Student: The target is a DUF4325 domain-containing protein from Capnocytophaga. Its site is mostly helical and extends to the last residue of the sequence, and the binder is a nanobody.

Target sequence: METKKQHLIVKNIIDSDLAVSSDDGKKVYQAIVEALRRENIVELDFQGITIVITAFLNMAIGKLYQDFKGDFLNLHLKLVNVDDKDKALFKMVATYAKEYFANQEAFEQAVEEIL

Starting binder: QVQLVESGGGSVQAGGSLRLSCAASGYIFLIIVTAWFRQAPGKGDERVAVITSSRGTTNYADSVKGRFTISQDNAKNTVYLQMNSLKPEDTALYYCASVTLTESFRFELNWGQGTQVTVSS

Predicted complex (target, then binder):
Amino acid sequence: METKKQHLIVKNIIDSDLAVSSDDGKKVYQAIVEALRRENIVELDFQGITIVITAFLNMAIGKLYQDFKGDFLNLHLKLVNVDDKDKALFKMVATYAKEYFANQEAFEQAVEEIL
Amino acid sequence: QVQLVESGGGSVQAGGSLRLSCAASGYIFLIIVTAWFRQAPGKGDERVAVITSSRGTTNYADSVKGRFTISQDNAKNTVYLQMNSLKPEDTALYYCASVTLTESFRFELNWGQGTQVTVSS
Repeated sequence: METKKQHLIVKNIIDSDLAVSSDDGKKVYQAIVEALRRENIVELDFQGITIVITAFLNMAIGKLYQDFKGDFLNLHLKLVNVDDKDKALFKMVATYAKEYFANQEAFEQAVEEIL
Repeated sequence: QVQLVESGGGSVQAGGSLRLSCAASGYIFLIIVTAWFRQAPGKGDERVAVITSSRGTTNYADSVKGRFTISQDNAKNTVYLQMNSLKPEDTALYYCASVTLTESFRFELNWGQGTQVTVSS
């Protein structure tokens, strides 16, 4: 199987310059998962996106940590044309999602015992 | 805010079956744990079944083991309680509770209003 690069343009996937809904986040998530399961390198391009919020990013990016290890994502998912004003938000989303999914069994067990 | 709505309650004769549903709606990133509780007339609350979302680990009260089965459909954000071999002692208000992770990565504990189950002898 030959490793390929896929260039995914967020604006084209969601047909909008506003990355603000979790439904659109899911569309991006599904496109990324499809490419990563074929072991392709994904270049996710935010050109033309004017607004990004946590609801979108948690679904598009954060959810990937449920399916893939952080080291794998670091090597196979590249974010390009992210506006400087949004970079801290992207880092926060990735950090929280990575932490949750790395500890998911312990969190679920603790919650079950309290509920 | 996340909301839980139960359905599927009703009246049935002893030995019968019912299937309850707990449907979650709202800005949900992930459901973590869902439990079914019941409150019989003049009694305190009893946790009858619990399921963890990612692993599907289940746990049951001794009073319902072998008769009740909890299951989930994560695509629909819905948890089910299949109740078989029902006894008059199972008569209660059945309600669900879930801990969810919202789309803003906050934990919420939410409770449903409940659905009545009545088992006649």

How is each swap judged?

Tutor: Against the template, meaning the best design so far. Every structure and every effect comes from a computer prediction, with nothing measured in a lab.

Student: The first step is S53R in CDR2, where the serine only grazes target E108. Does it tend to improve or spoil binding?

Tutor: It tends to spoil predicted binding. Arginine also just grazes E108, while a few contacts shift elsewhere, and none of that clearly explains the drop. The starting design remains the template.

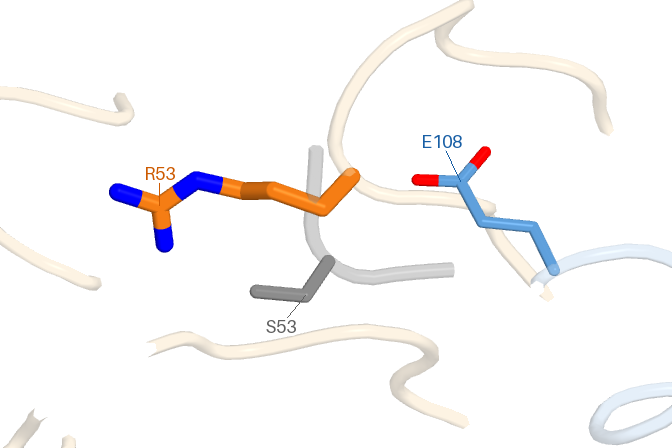
S53R beside target E108, with the old side chain gray, the new one orange and target residues blue. Throughout, dashed lines are the polar contacts of just the one model drawn; only those that persist from model to model count as bonds in the text.

Student: Next come V33K and F105Y together. In CDR1, V33 rests against target E108, V111, E112 and L115; in CDR3, F105 meets target N58, Y96 and A97. True or false: the pair would impair recognition?

Tutor: True, recognition is predicted to suffer. K33 hydrogen-bonds to the target backbone at E112 and L115, but packs only against L115. Y105 trades target N58 for Y100. A charge in a greasy spot may be costly, though neither swap can be singled out.

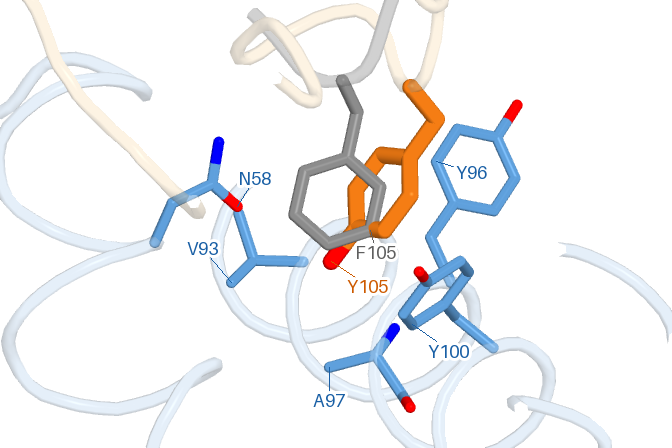
F105Y with target N58, V93, Y96, A97 and Y100.

Student: Rate F105L alone, replacing that same ring against target N58, Y96 and A97.

Tutor: Very harmful, by the prediction. The binder can no longer be placed reliably, so there are no new contacts to read. Leucine is still hydrophobic, which suggests that the ring's size and flatness matter here.

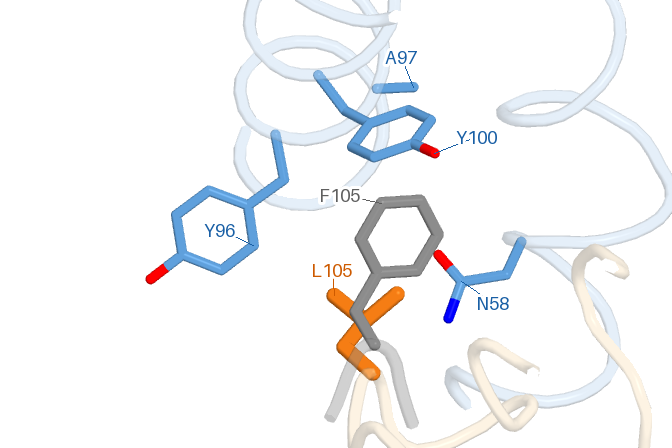
F105L with target N58, Y96, A97 and Y100.

Student: Suppose I'm considering ordering I28V with L101S. In CDR1, I28 brushes target M59, and in CDR3, L101 leans on target Y100. Better or worse than the template?

Tutor: Far worse; modelled binding drops and no dependable pose emerges. Serine would offer little to the face of target Y100, but this step cannot separate the two swaps.

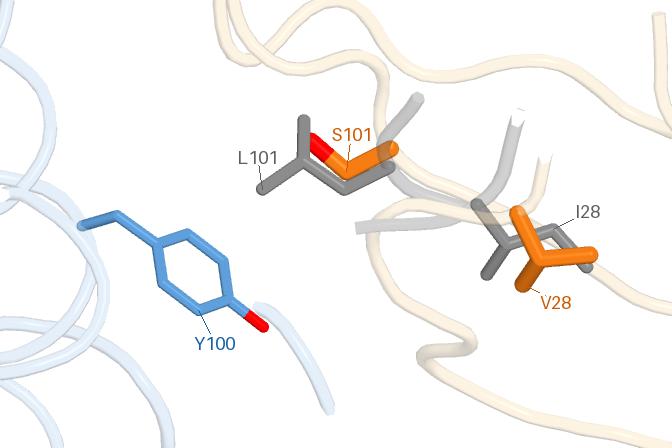
The I28V, L101S variant laid onto the earlier design's pose, with target Y100.

Student: In CDR2, N59 makes only glancing contact with target E112. Does N59H help or hurt?

Tutor: It seems to do neither in the prediction. Histidine packs against E112 and hydrogen-bonds to it, while binder I32 loses target V111. The gain and loss may offset each other, and the template keeps N59.

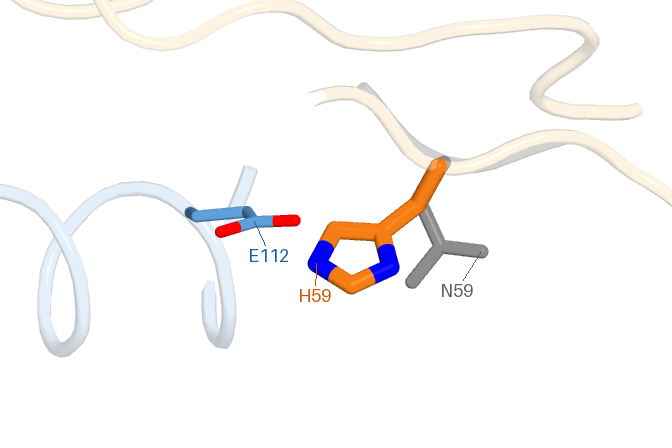
N59H beside target E112.

Student: Now I28V by itself, at that faint contact with target M59. Is it true that it would weaken recognition?

Tutor: True, computed recognition is weaker. Valine still brushes M59, so the local contact leaves this unexplained. The drop is smaller than with L101S included, which suggests that losing L101 carries its own cost.

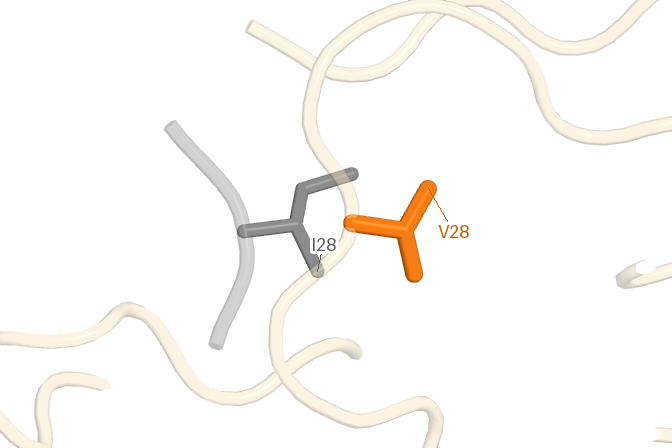
Close-up of I28V in the binder.

Student: How would you rate L30H in CDR1, where the leucine lies against target Y100?

Tutor: Most likely harmful to predicted binding, and the pose becomes uncertain. The more polar histidine may be a poorer partner than leucine for that aromatic surface.

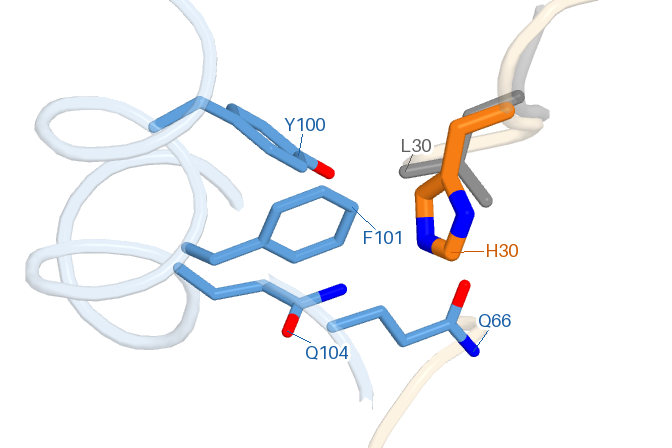
L30H with target Q66, Y100, F101 and Q104.

Student: Another candidate pairs S53G with F105T. S53 skims target E108, and F105 sits on target N58, Y96 and A97. Would it bind better or worse?

Tutor: Much worse is the expectation, with no trustworthy placement. Threonine probably cannot fill the ring's space, and glycine may loosen CDR2, but their shares are unknown.

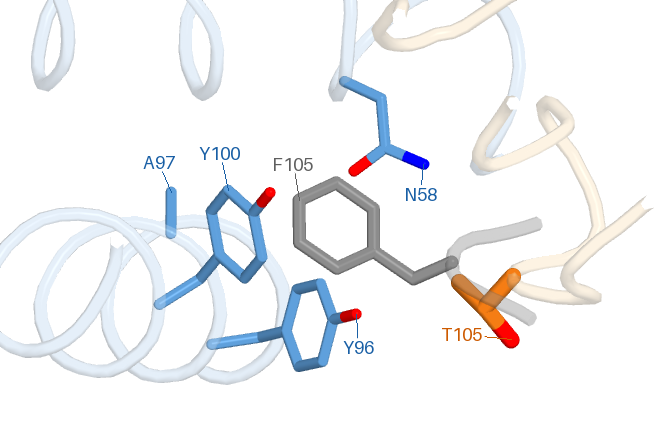
F105T with target N58, Y96, A97 and Y100.

Student: Take I28Y with S104A. I28 lightly touches target M59, and S104 in CDR3 lightly touches target N58. Does the pair improve binding or spoil it?

Tutor: It tends to spoil it in the model, which settles on no firm pose. Such faint original contacts don't explain that; either swap might disturb the shape of its loop.

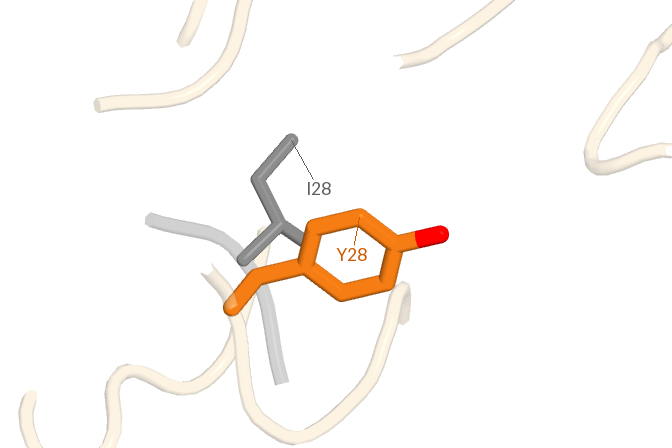
Close-up of I28Y in the binder.

Student: In CDR1, F29 nestles against target N58, M59, K63 and F101. Suppose I claim that F29D would impair recognition.

Tutor: The prediction agrees, and the loss is large. No reliable pose remains. Aspartate puts a small, charged group where a broad ring meets methionine and phenylalanine, probably sacrificing packing and paying to shed water.

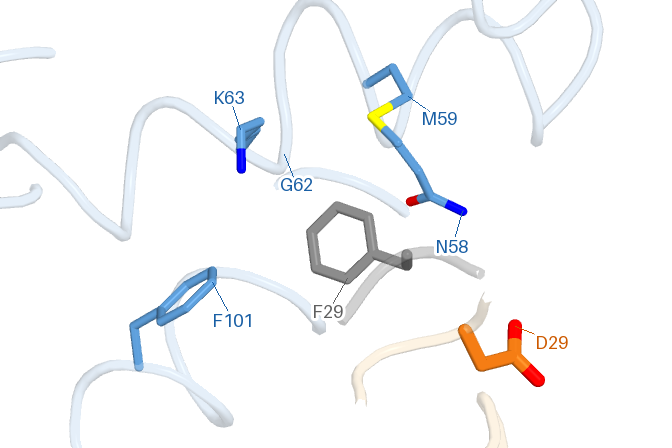
F29D laid onto the earlier design's pose, with target N58, M59, G62, K63 and F101.

Student: Rate E103V with F105D, both in CDR3. E103 packs against and hydrogen-bonds to target S22, and its backbone bonds to target N58. F105 contacts target N58, Y96 and A97.

Tutor: Harmful, most likely, as computed. V103 keeps the backbone bond and exchanges target S22 for A55 and M59. D105 hydrogen-bonds to N58 but gives up the ring's packing. That loss may be the cost, perhaps cushioned by the valine's contacts, though neither swap is isolated.

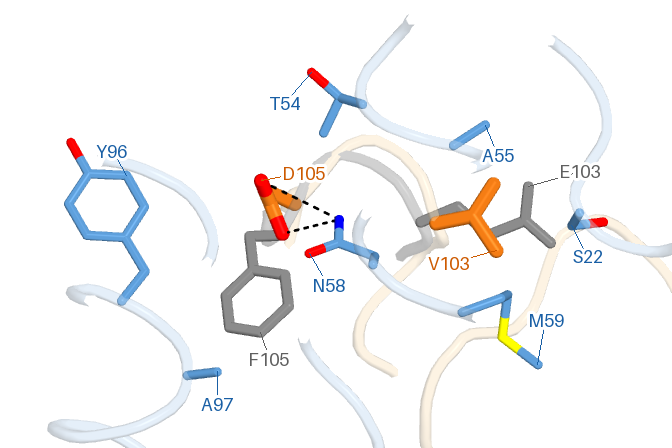
E103V and F105D with target S22, A55, N58, M59, Y96 and A97.

Student: L109 in CDR3 only just reaches target L115. If I order L109E, should I expect better or worse binding?

Tutor: Worse; predicted binding drops and the placement is unsure. So slight a contact explains little, although a new negative charge may sit poorly near this acidic end of the target.

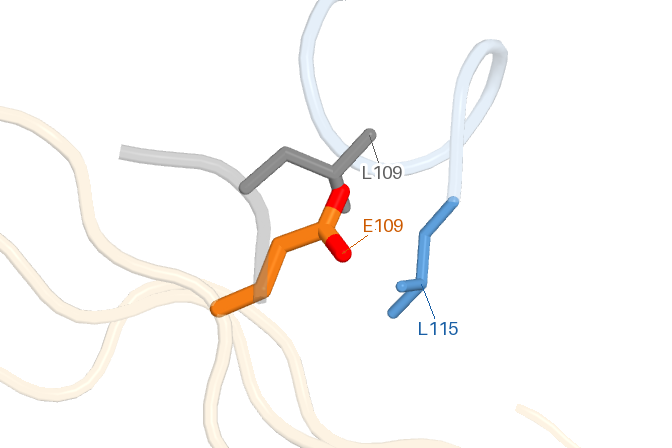
L109E beside target L115.

Student: Now A97F and E103N. Binder A97, at the base of CDR3, grazes target L115, while E103 engages target S22 and N58. Do they tend to help or hurt?

Tutor: They are predicted to hurt badly, leaving no credible pose. A bulky ring could crowd the loop's base, or the shorter asparagine could miss S22. The template is still the starting design.

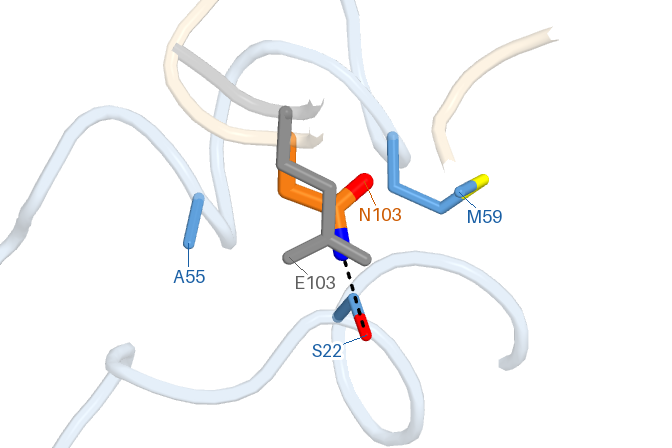
E103N with target S22, A55 and M59.

Student: F105W changes the ring lying on target N58, Y96 and A97. True or false: it would impair recognition?

Tutor: False; recognition is predicted to improve, and W105 enters the template. Tryptophan keeps those partners, adds target Y100 and hydrogen-bonds to N58. Its broad ring and NH donor seem to suit a patch both aromatic and polar. The gain comes despite lost hydrogen bonds from binder S54 to target E108 and from binder E103 to target S22.

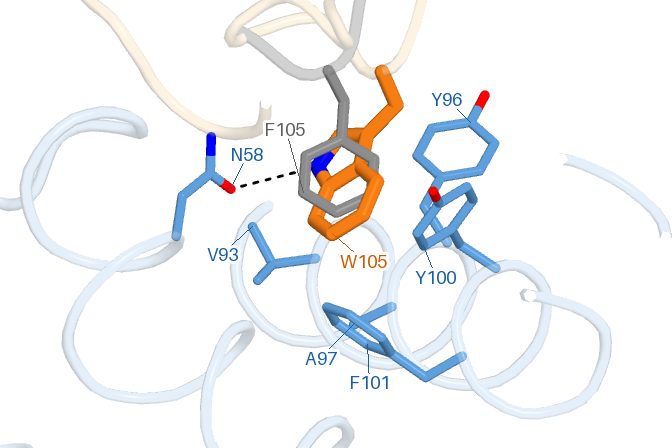
F105W with target N58, V93, Y96, A97, Y100 and F101.

Student: Rate I32V in CDR1, where the isoleucine presses on target E108 and V111.

Tutor: Beneficial, most likely, according to the model, so V32 is carried forward too. Valine keeps both partners, binder S54 regains its bond to target E108, and binder F107 now meets target Y100. Trimming a methyl group may let the neighboring loops settle closer.

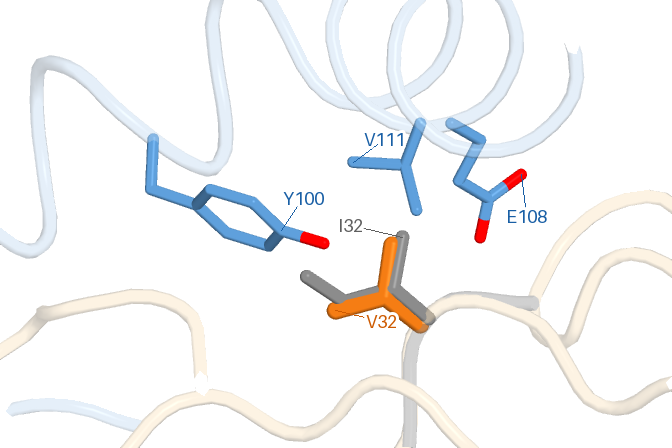
I32V with target Y100, E108 and V111.

Student: I'm weighing T52R with F107P. In CDR2, T52 rests on target E108; in CDR3, binder F107 touches target Y100, V111 and the target's own F107. Better or worse than the template?

Tutor: Better; modelled binding improves, and both swaps are kept. R52 lies along target E108 and Q109 and forms a salt bridge with E112, which binder V33 stops touching. P107 retains only target F107, which binder V32 now reaches too. Arginine plausibly complements the acidic helix, and proline may stiffen CDR3, but the credit belongs to the pair.

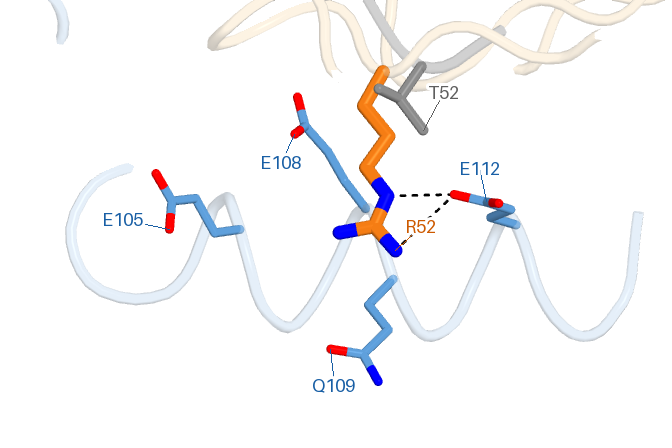
T52R with target E105, E108, Q109 and E112.

Student: In this template, binder S104 has no consistent contact with the target. Does S104F tend to improve or spoil binding?

Tutor: It seems to do neither to predicted binding, so S104 stays. The new ring merely skims target Y96, probably burying too little surface to matter.

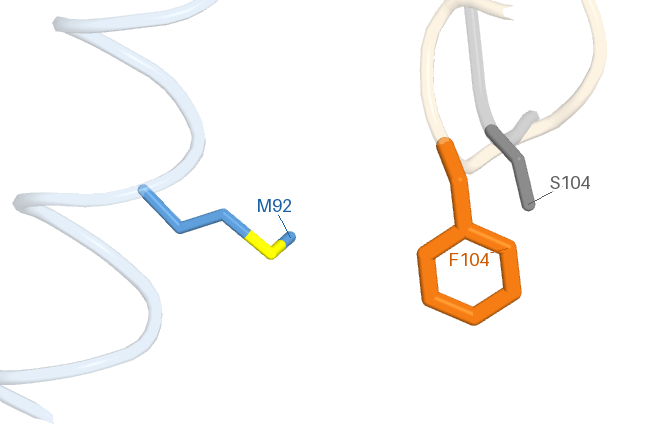
S104F near target M92.

Student: Which design comes out best overall?

Tutor: The one carrying I32V, T52R, F105W and F107P. It is predicted to bind far better than the start, and its interface is modelled with confidence.

Final binder: QVQLVESGGGSVQAGGSLRLSCAASGYIFLIVVTAWFRQAPGKGDERVAVIRSSRGTTNYADSVKGRFTISQDNAKNTVYLQMNSLKPEDTALYYCASVTLTESWRPELNWGQGTQVTVSS

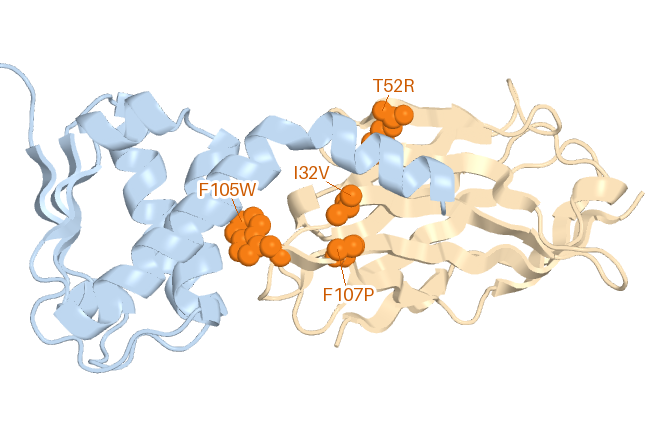
The whole final complex, with the target pale blue, the binder pale orange and side chains that differ from the start as orange spheres.

Student: So what does this target want from a binder?

Tutor: The predictions favor a large aromatic at binder position 105, with tryptophan the best of those tried, bonding to target N58 and packing against G62, Y96, A97, Y100 and F101. Around it they favor hydrophobic side chains: binder F29 against target N58, and binder L30 and L101 against target Y100.

Along the target's stretch from F107 to L115, they favor compact valines at binder positions 32 and 33, and R52 together with P107. Arginines appear to suit this acidic region: binder R52 pairs with target E112 and binder R55 with target E105, while the framework's R47 holds the target backbone at E112 and L115.

They argue against removing the ring at binder position 29 or 105, and against making hydrophobic contacts polar or charged. Even lightly touching binder residues such as I28, S53 and L109 are not free to change, and an added hydrogen bond or ring at the edge need not improve predicted binding.